# A nanobody against an OmpR/PhoB-type domain

The target was an OmpR/PhoB-type domain-containing protein from Erysipelotrichaceae.

Target sequence: MNQNLENAIVLQDGLFYDPDLEEIVFNEKKLPLTFSQQKVVRTLLDQKGAVVNRKALMQELWQTDTYISEGSLTTCVSRLRSRLKNLGMPDPIRTKKGIGYYIP

Starting nanobody, numbered sequentially along the chain: QVQLQESGGGLVQPGGSLRLSCAASGDISNYLQVGWYRQSPGKQRELVATIPGNGGTYHVYSVKGRFTISRENAKNAWYLQMNSLKPEDTGVYYCHAVLTLSRRSWGQGTQVTVSS

Backbone model:
């Protein structure tokens, strides 16, 4: 079934983020984001390609009434990346080693 | 509230060209995305082309090589150059802006008709 991507954000060729449904979409495959994953993706997108350092990302996640350690951030991103890989989707998130993450 | 206004639509023969313009009422340099959508009669509105915040361009397959999106931040505007137009390109073309993930704006649309 064709997805209505009218409000979606283009992440890269064929890869979309739907902020209304909080899903990543690729070739009609859909990946619903967990609440923590939504916060990560939204925070990175709001910075328009700039690197968001790890502390800033953890502060955003804490605003969800969940206390997130630095290890929990790494796990959140790693699990999102594994979920993308398992569905054959590209990974839109880049790592700046030792600093943080971004979506170009 | 940002307002968007399209111009440049019209009637053209197959193989012809049109250039659409979208003028924004505010500074566009910090928008997440700007783009063009179209709606053919009886169909859903569909993406045509977009410029994400990083300055790259994305064109849907059916227009790739024929249409070119561009943006001019100094004029708060973006454009769609449409070449080699086909009857299936007929529809209402809308400019669209994503200012933030929660703030979007649509133009009112401009008719493009490709007919003999």

All structures and binding effects described here were predicted by computation, and none was measured.

## The binder's loops near target K48

Due to L32->Y in CDR1 and L101->Q in CDR3, the predicted interaction was severely undermined. Binder L32 had rested against target K48, and L101 against target I9, Y17, R42 and L45. The mutant could not be placed reliably. Polar glutamine plausibly suited that partly greasy patch poorly, but the tyrosine may have contributed. The starting design remained the incumbent.

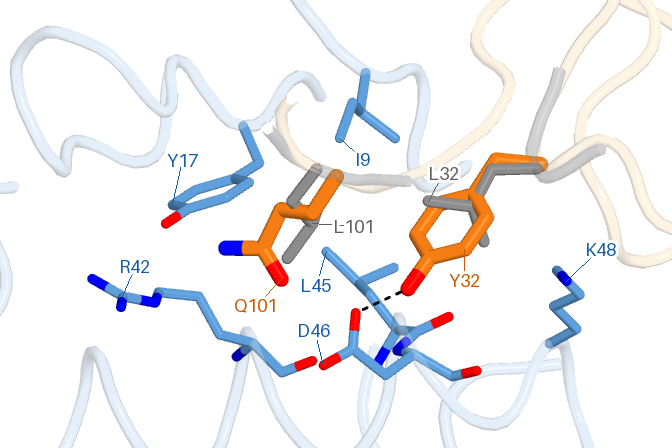
L101->Q and L32->Y, with old side chains in gray, new ones in orange and target I9, Y17, R42, L45, D46 and K48 in blue. Dashes in these pictures mark polar contacts in a single prediction; the discussion ignores those that don't recur across predictions.

With Y31->K in CDR1 and L99->V in CDR3, the binder appeared in the model to bind less tightly. Both original residues had only grazed target K48, so their contacts explained little, and the mutant's position was uncertain. An added positive charge near a lysine, or altered support for the loops, may have mattered. Neither replacement was kept.

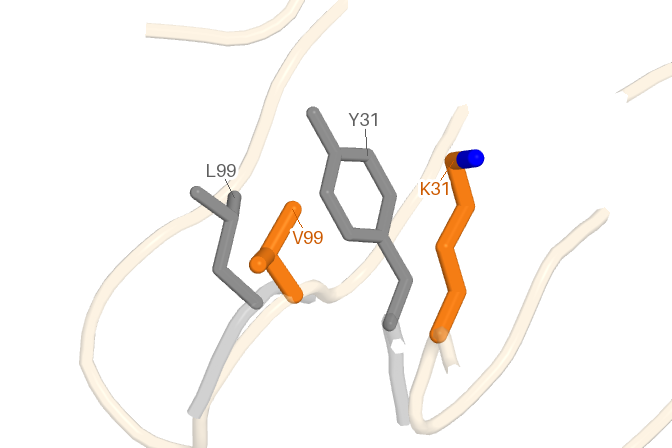
Y31->K and L99->V, with no target residue near enough to be drawn.

For N54->I in CDR2 and V98->L in CDR3, the predicted change in binding was a decrease. Binder N54 had touched target P104, and V98 target I9. Both replacements offered more hydrophobic surface, yet no dependable complex emerged. Isoleucine may have constrained the loop, or leucine crowded I9. The pair was dropped.

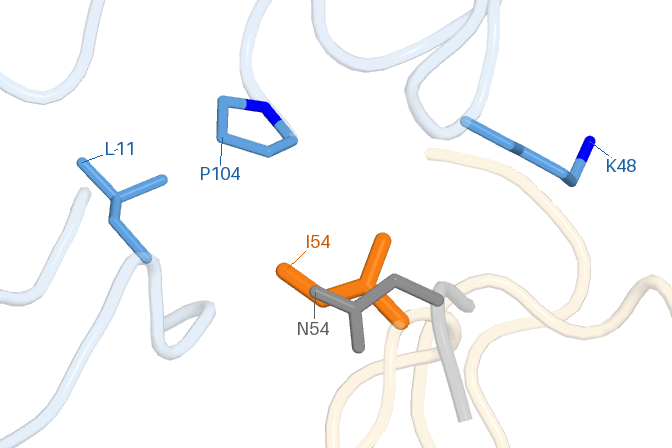
N54->I beside target L11, K48 and P104.

## The target's N7–V10 stretch and nearby helix

Following Q33->F in CDR1 and R104->V in CDR3, the binder was expected to bind far less tightly. Binder Q33 had packed against target I9 and V10 and hydrogen-bonded to the V10 backbone, while R104 had bonded to the backbone of target N7. The mutant had no well-defined placement. Neither new side chain can form a hydrogen bond of this kind, a likely cost, and both were discarded.

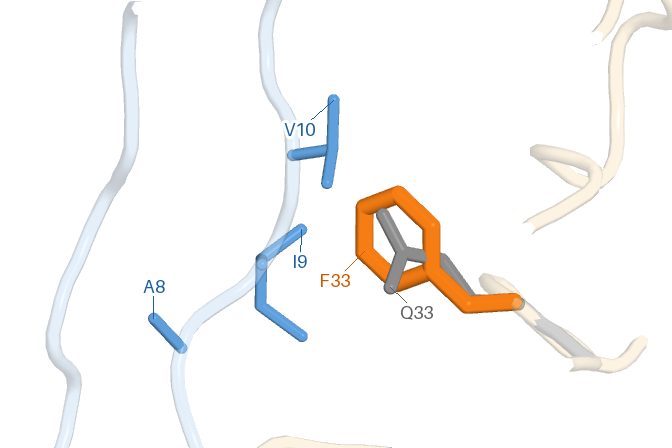
Q33->F, overlaid on the earlier design's pose, with target A8, I9 and V10.

After L32->Q and L99->F, the modelled binder bound much more weakly. Binder L32 had leaned on target K48, which L99 only brushed. Lysine has a hydrocarbon stem that can accommodate a leucine, so a polar substitute may have fitted less well, while phenylalanine added bulk nearby. Without a trustworthy pose, the two effects could not be separated. The incumbent stood.

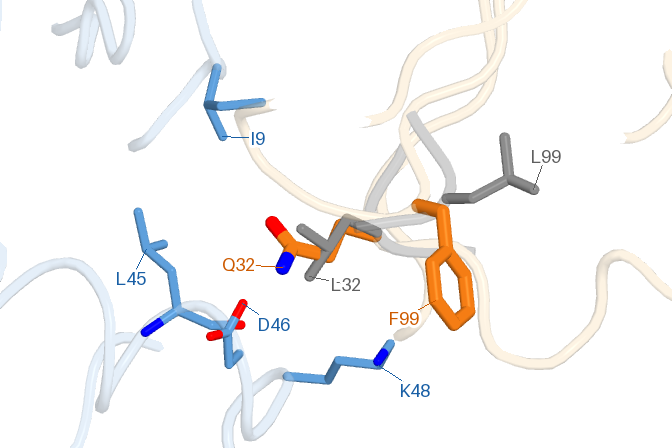
L32->Q and L99->F, overlaid on the earlier design's pose, with target I9, L45, D46 and K48.

The call for L32->V with R104->H was that predicted binding fell sharply. These binder positions had supplied packing against target K48 and a hydrogen bond to the backbone of target N7. Both new side chains were shorter and might have failed to reach their partners, but the mutant's orientation was too uncertain to tell. It was set aside.

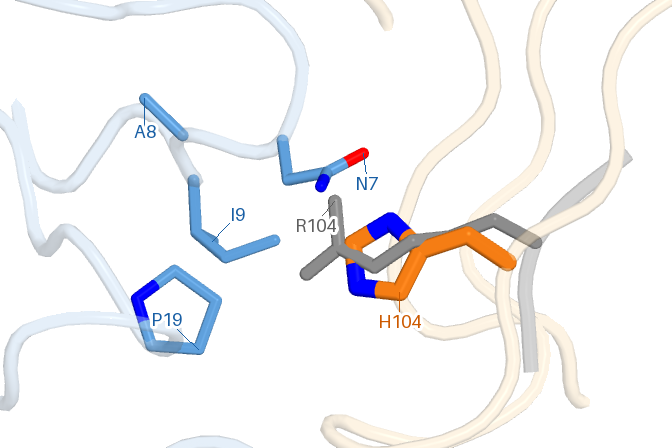
R104->H with target N7, A8, I9 and P19.

Owing to L32->W and L101->I, the computed interaction was weakened. The binder's two leucines had covered target K48 and the patch around target I9 and L45, and the mutant found no convincing arrangement there. Both positions stayed hydrophobic, which suggested that shape also mattered: tryptophan is much larger, and isoleucine branches closer to the backbone. The leucines were retained.

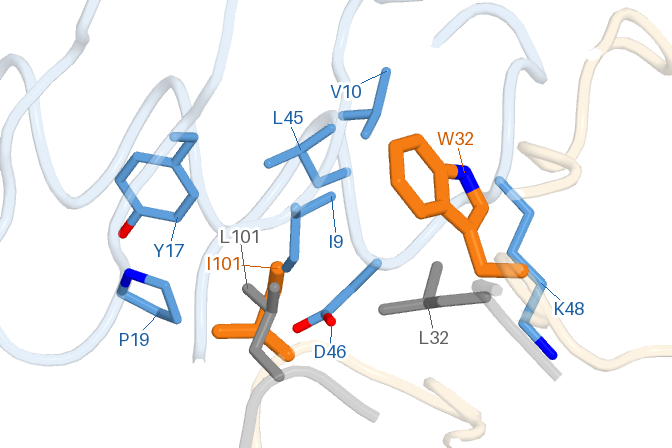
L101->I and L32->W with target I9, V10, Y17, P19, L45, D46 and K48.

## The surface spanning target V10, K48 and P104

With N30->L alone, in CDR1, the modelled binder appeared to bind about as tightly as the incumbent. Binder N30 had hydrogen-bonded to target K48 through its own backbone, and L30 did the same. A main-chain bond can survive a change of side chain, which probably explained the tolerance. The replacement brought no evident advantage and was not adopted.

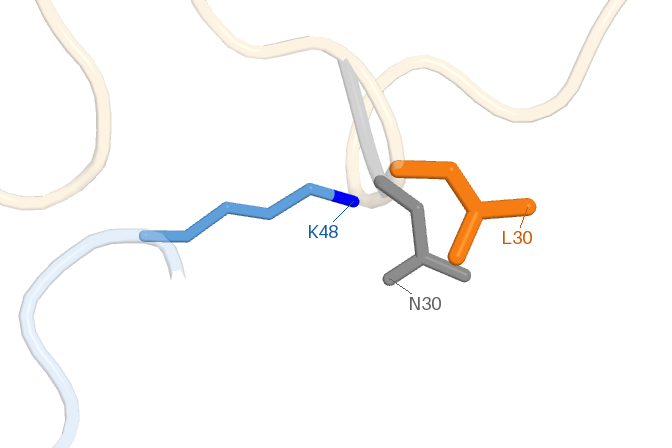
N30->L beside target K48.

For L32->Y with Q33->K, the predicted change was a large decrease in binding. These neighbouring binder residues had bridged target K48 and the strand carrying target I9 and V10, and the mutant's docking was unresolved. Lysine can donate hydrogen bonds, but it lacks glutamine's neutral amide and would bring a charge against hydrophobic residues. The tyrosine's share was unknown, and neither replacement went forward.

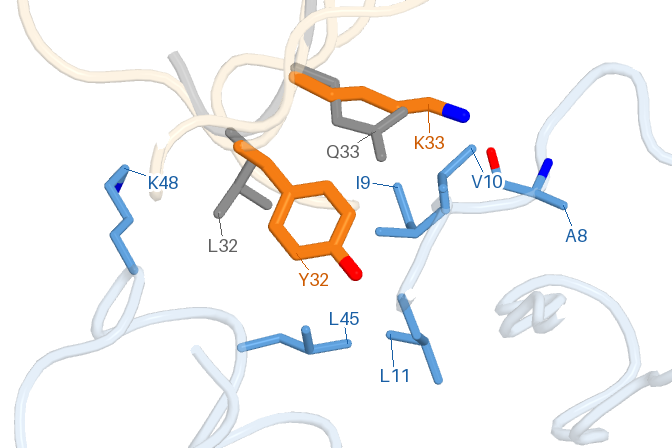
Q33->K and L32->Y, overlaid on the earlier design's pose, with target A8, I9, V10, L11, L45 and K48.

Following P52->L in CDR2 and R104->H in CDR3, the binder was predicted to bind more tightly. Binder P52 had scarcely reached target V10, whereas L52 packed against both V10 and target P104, a nonpolar pairing well suited to leucine. Binder H104 preserved the bond to the target N7 backbone and extended its packing to A8.

Elsewhere, binder L47 met target V10, and binder N54 formed a backbone-to-backbone hydrogen bond with target K48. The framework gave up some hold on target E6, losing packing by binder Y37 and R45 and the R45 salt bridge. Better hydrophobic coverage may have outweighed that loss, though neither replacement was tested alone. Histidine's fit here also cast suspicion on valine in the earlier L32->V, R104->H mutant. This design became the incumbent.

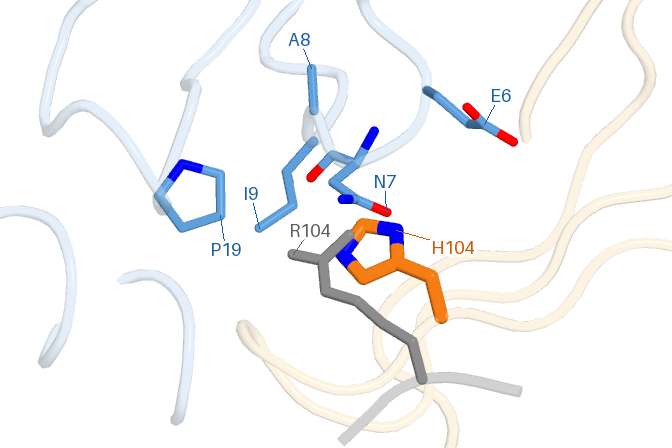
R104->H with target E6, N7, A8, I9 and P19.

After L32->N and L101->F, the binder was computed to bind far more weakly than the new incumbent. Binder L32 had still lain against target K48, and L101 against target I9, R42, L45 and D46. No reliable pose was obtained. Asparagine reduced the nonpolar surface at one site, while a rigid ring may have overfilled the other. Both were rejected.

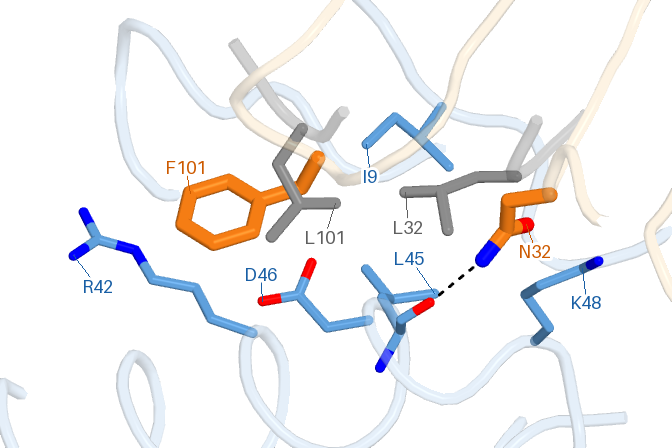
L101->F and L32->N with target I9, R42, L45, D46 and K48.

The call for Y31->I in CDR1 with G53->T in CDR2 was a steep drop in predicted binding. Both binder positions had made only glancing contact with target K48, and the mutant could not be positioned with confidence. Direct contacts thus offered no explanation. Two side chains branched close to the backbone may have disturbed the loops, particularly where one displaced glycine. The incumbent was unchanged.

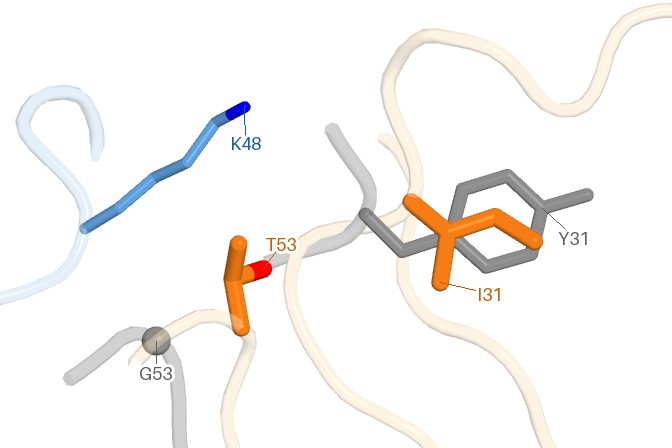
G53->T and Y31->I, overlaid on the earlier design's pose, with target K48.

## The CDR2 and CDR3 sides of the interface

Due to L32->Y and L101->I, the modelled interaction was undermined. Binder Y32 reached target I9 and L45 in addition to K48. Binder I101 kept target I9, R42 and L45, exchanging D46 for P19. However, the backbone bond between binder N54 and target K48 disappeared. Broader packing may have come at the price of CDR2's alignment, and the mutant was not retained.

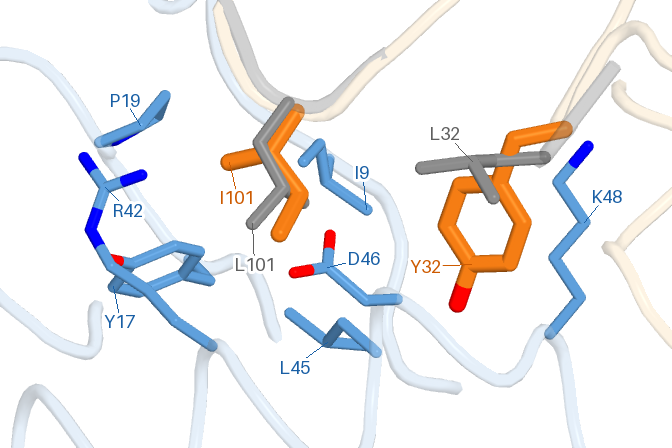
L101->I and L32->Y with target I9, Y17, P19, R42, L45, D46 and K48.

With N54->G alone, the binder appeared in the prediction to bind more tightly. Binder N54 had packed against target G49 and P104 while bonding to K48 backbone to backbone. Glycine lost the packing but kept the bond, so added contact could not explain the gain. Its conformational freedom may have let CDR2 meet the target loop with less strain, consistent with the earlier setback involving isoleucine here. G54 joined L52 and H104 in the incumbent.

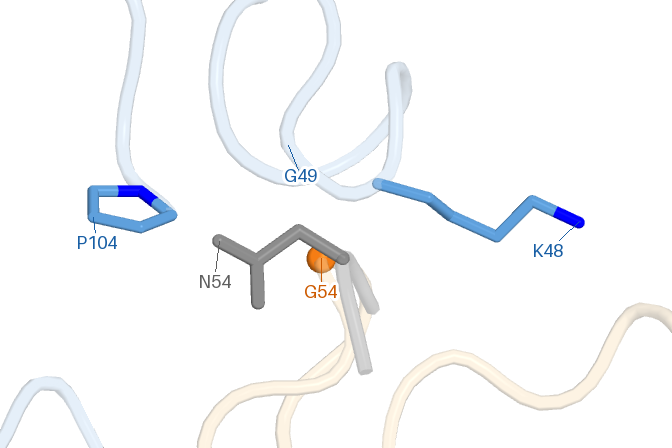
N54->G with target K48, G49 and P104.

For Q33->F with G54->I, the computed change was a large decrease in binding. Binder Q33 had bonded to the target V10 backbone, and G54 to that of target K48. The mutant yielded no credible placement. Phenylalanine removed the bonding amide, and isoleucine probably restricted the loop. Each had appeared in an earlier unfavorable pair, though never alone, and both were again discarded.

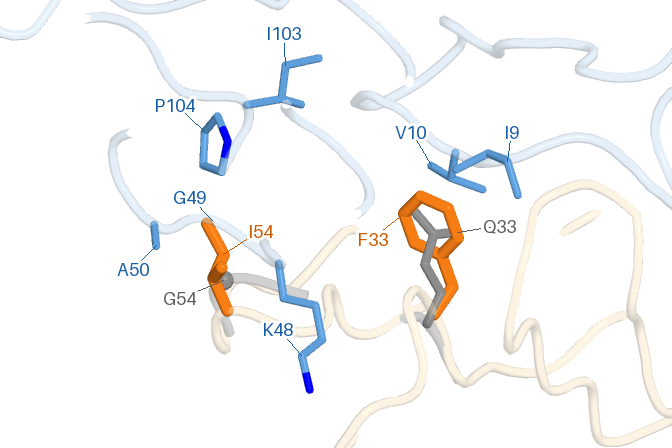
Q33->F and G54->I, overlaid on the earlier design's pose, with target I9, V10, K48, G49, A50, I103 and P104.

Following Y58->L in CDR2 and S102->R in CDR3, the binder was expected to bind more tightly. Binder L58 packed against target Q12 and D13 as the tyrosine had, while binder V60 gained packing on D13 and binder Y61 a backbone hydrogen bond to it. The smaller leucine may have let the framework approach.

Binder S102 had made no lasting contact. R102 packed against target P19, hydrogen-bonded to its backbone and formed a salt bridge with target E22. Arginine's reach and charge suited these partners, although it also lay near the like charge of target R42. Both replacements were kept, with their separate contributions unresolved.

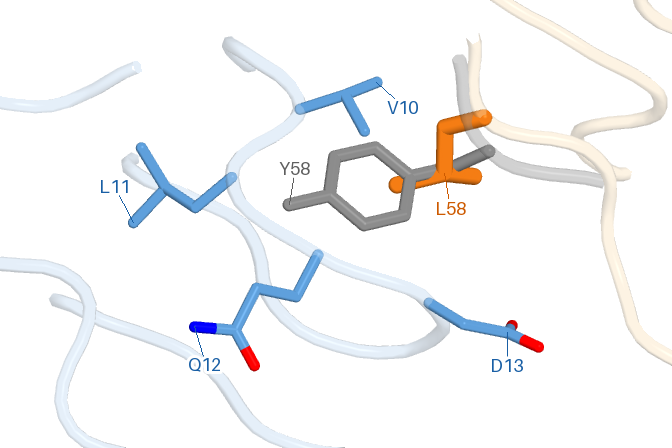
Y58->L with target V10, L11, Q12 and D13.

## What the target asked of a binder

The best design overall carried P52->L, N54->G, Y58->L, S102->R and R104->H. Its interface was modelled with confidence, and its predicted binding was far better than that of the start.

Final nanobody: QVQLQESGGGLVQPGGSLRLSCAASGDISNYLQVGWYRQSPGKQRELVATILGGGGTLHVYSVKGRFTISRENAKNAWYLQMNSLKPEDTGVYYCHAVLTLRRHSWGQGTQVTVSS

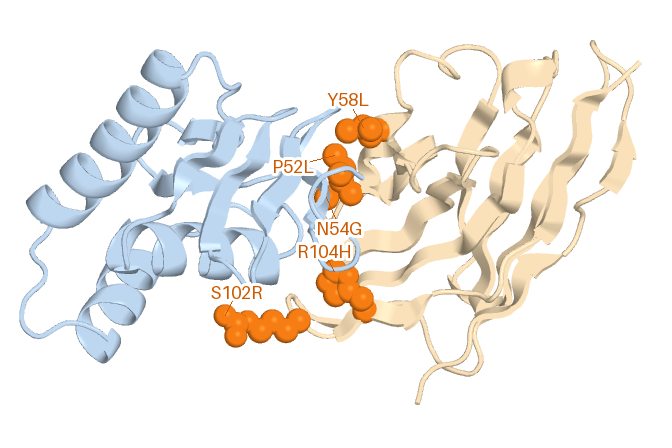
The final complex, with the target in pale blue, the binder in pale orange and side chains that differ from the start as orange spheres.

The predictions favored moderately sized nonpolar side chains over the target's hydrophobic strand. Binder L47, T50 and L52 covered target V10, binder V98 and L101 covered target I9, and L101 also reached target R42 and L45. Binder L32 lay against target K48. Every mutant that altered L32 or L101 fared worse, although each carried two replacements.

Around that core, the predictions favored hydrogen bonds to the target's backbone: from the amide of binder Q33 to V10, from binder W106 to E6, and from a flexible glycine at binder position 54 to K48. At the edges, the favored combination placed binder L58 against target Q12 and D13, H104 against target N7 and A8, and a long, positive side chain at position 102 toward target P19 and E22. Binder position 30 tolerated leucine, but gained nothing from it.

The predictions argued against aromatic or polar substitutes for binder L32 and L101, against shortening L32, against losing the amide at position 33, and against branched side chains at positions 53 and 54. Extra packing was not favored when it came with the loss of CDR2's backbone bond to target K48.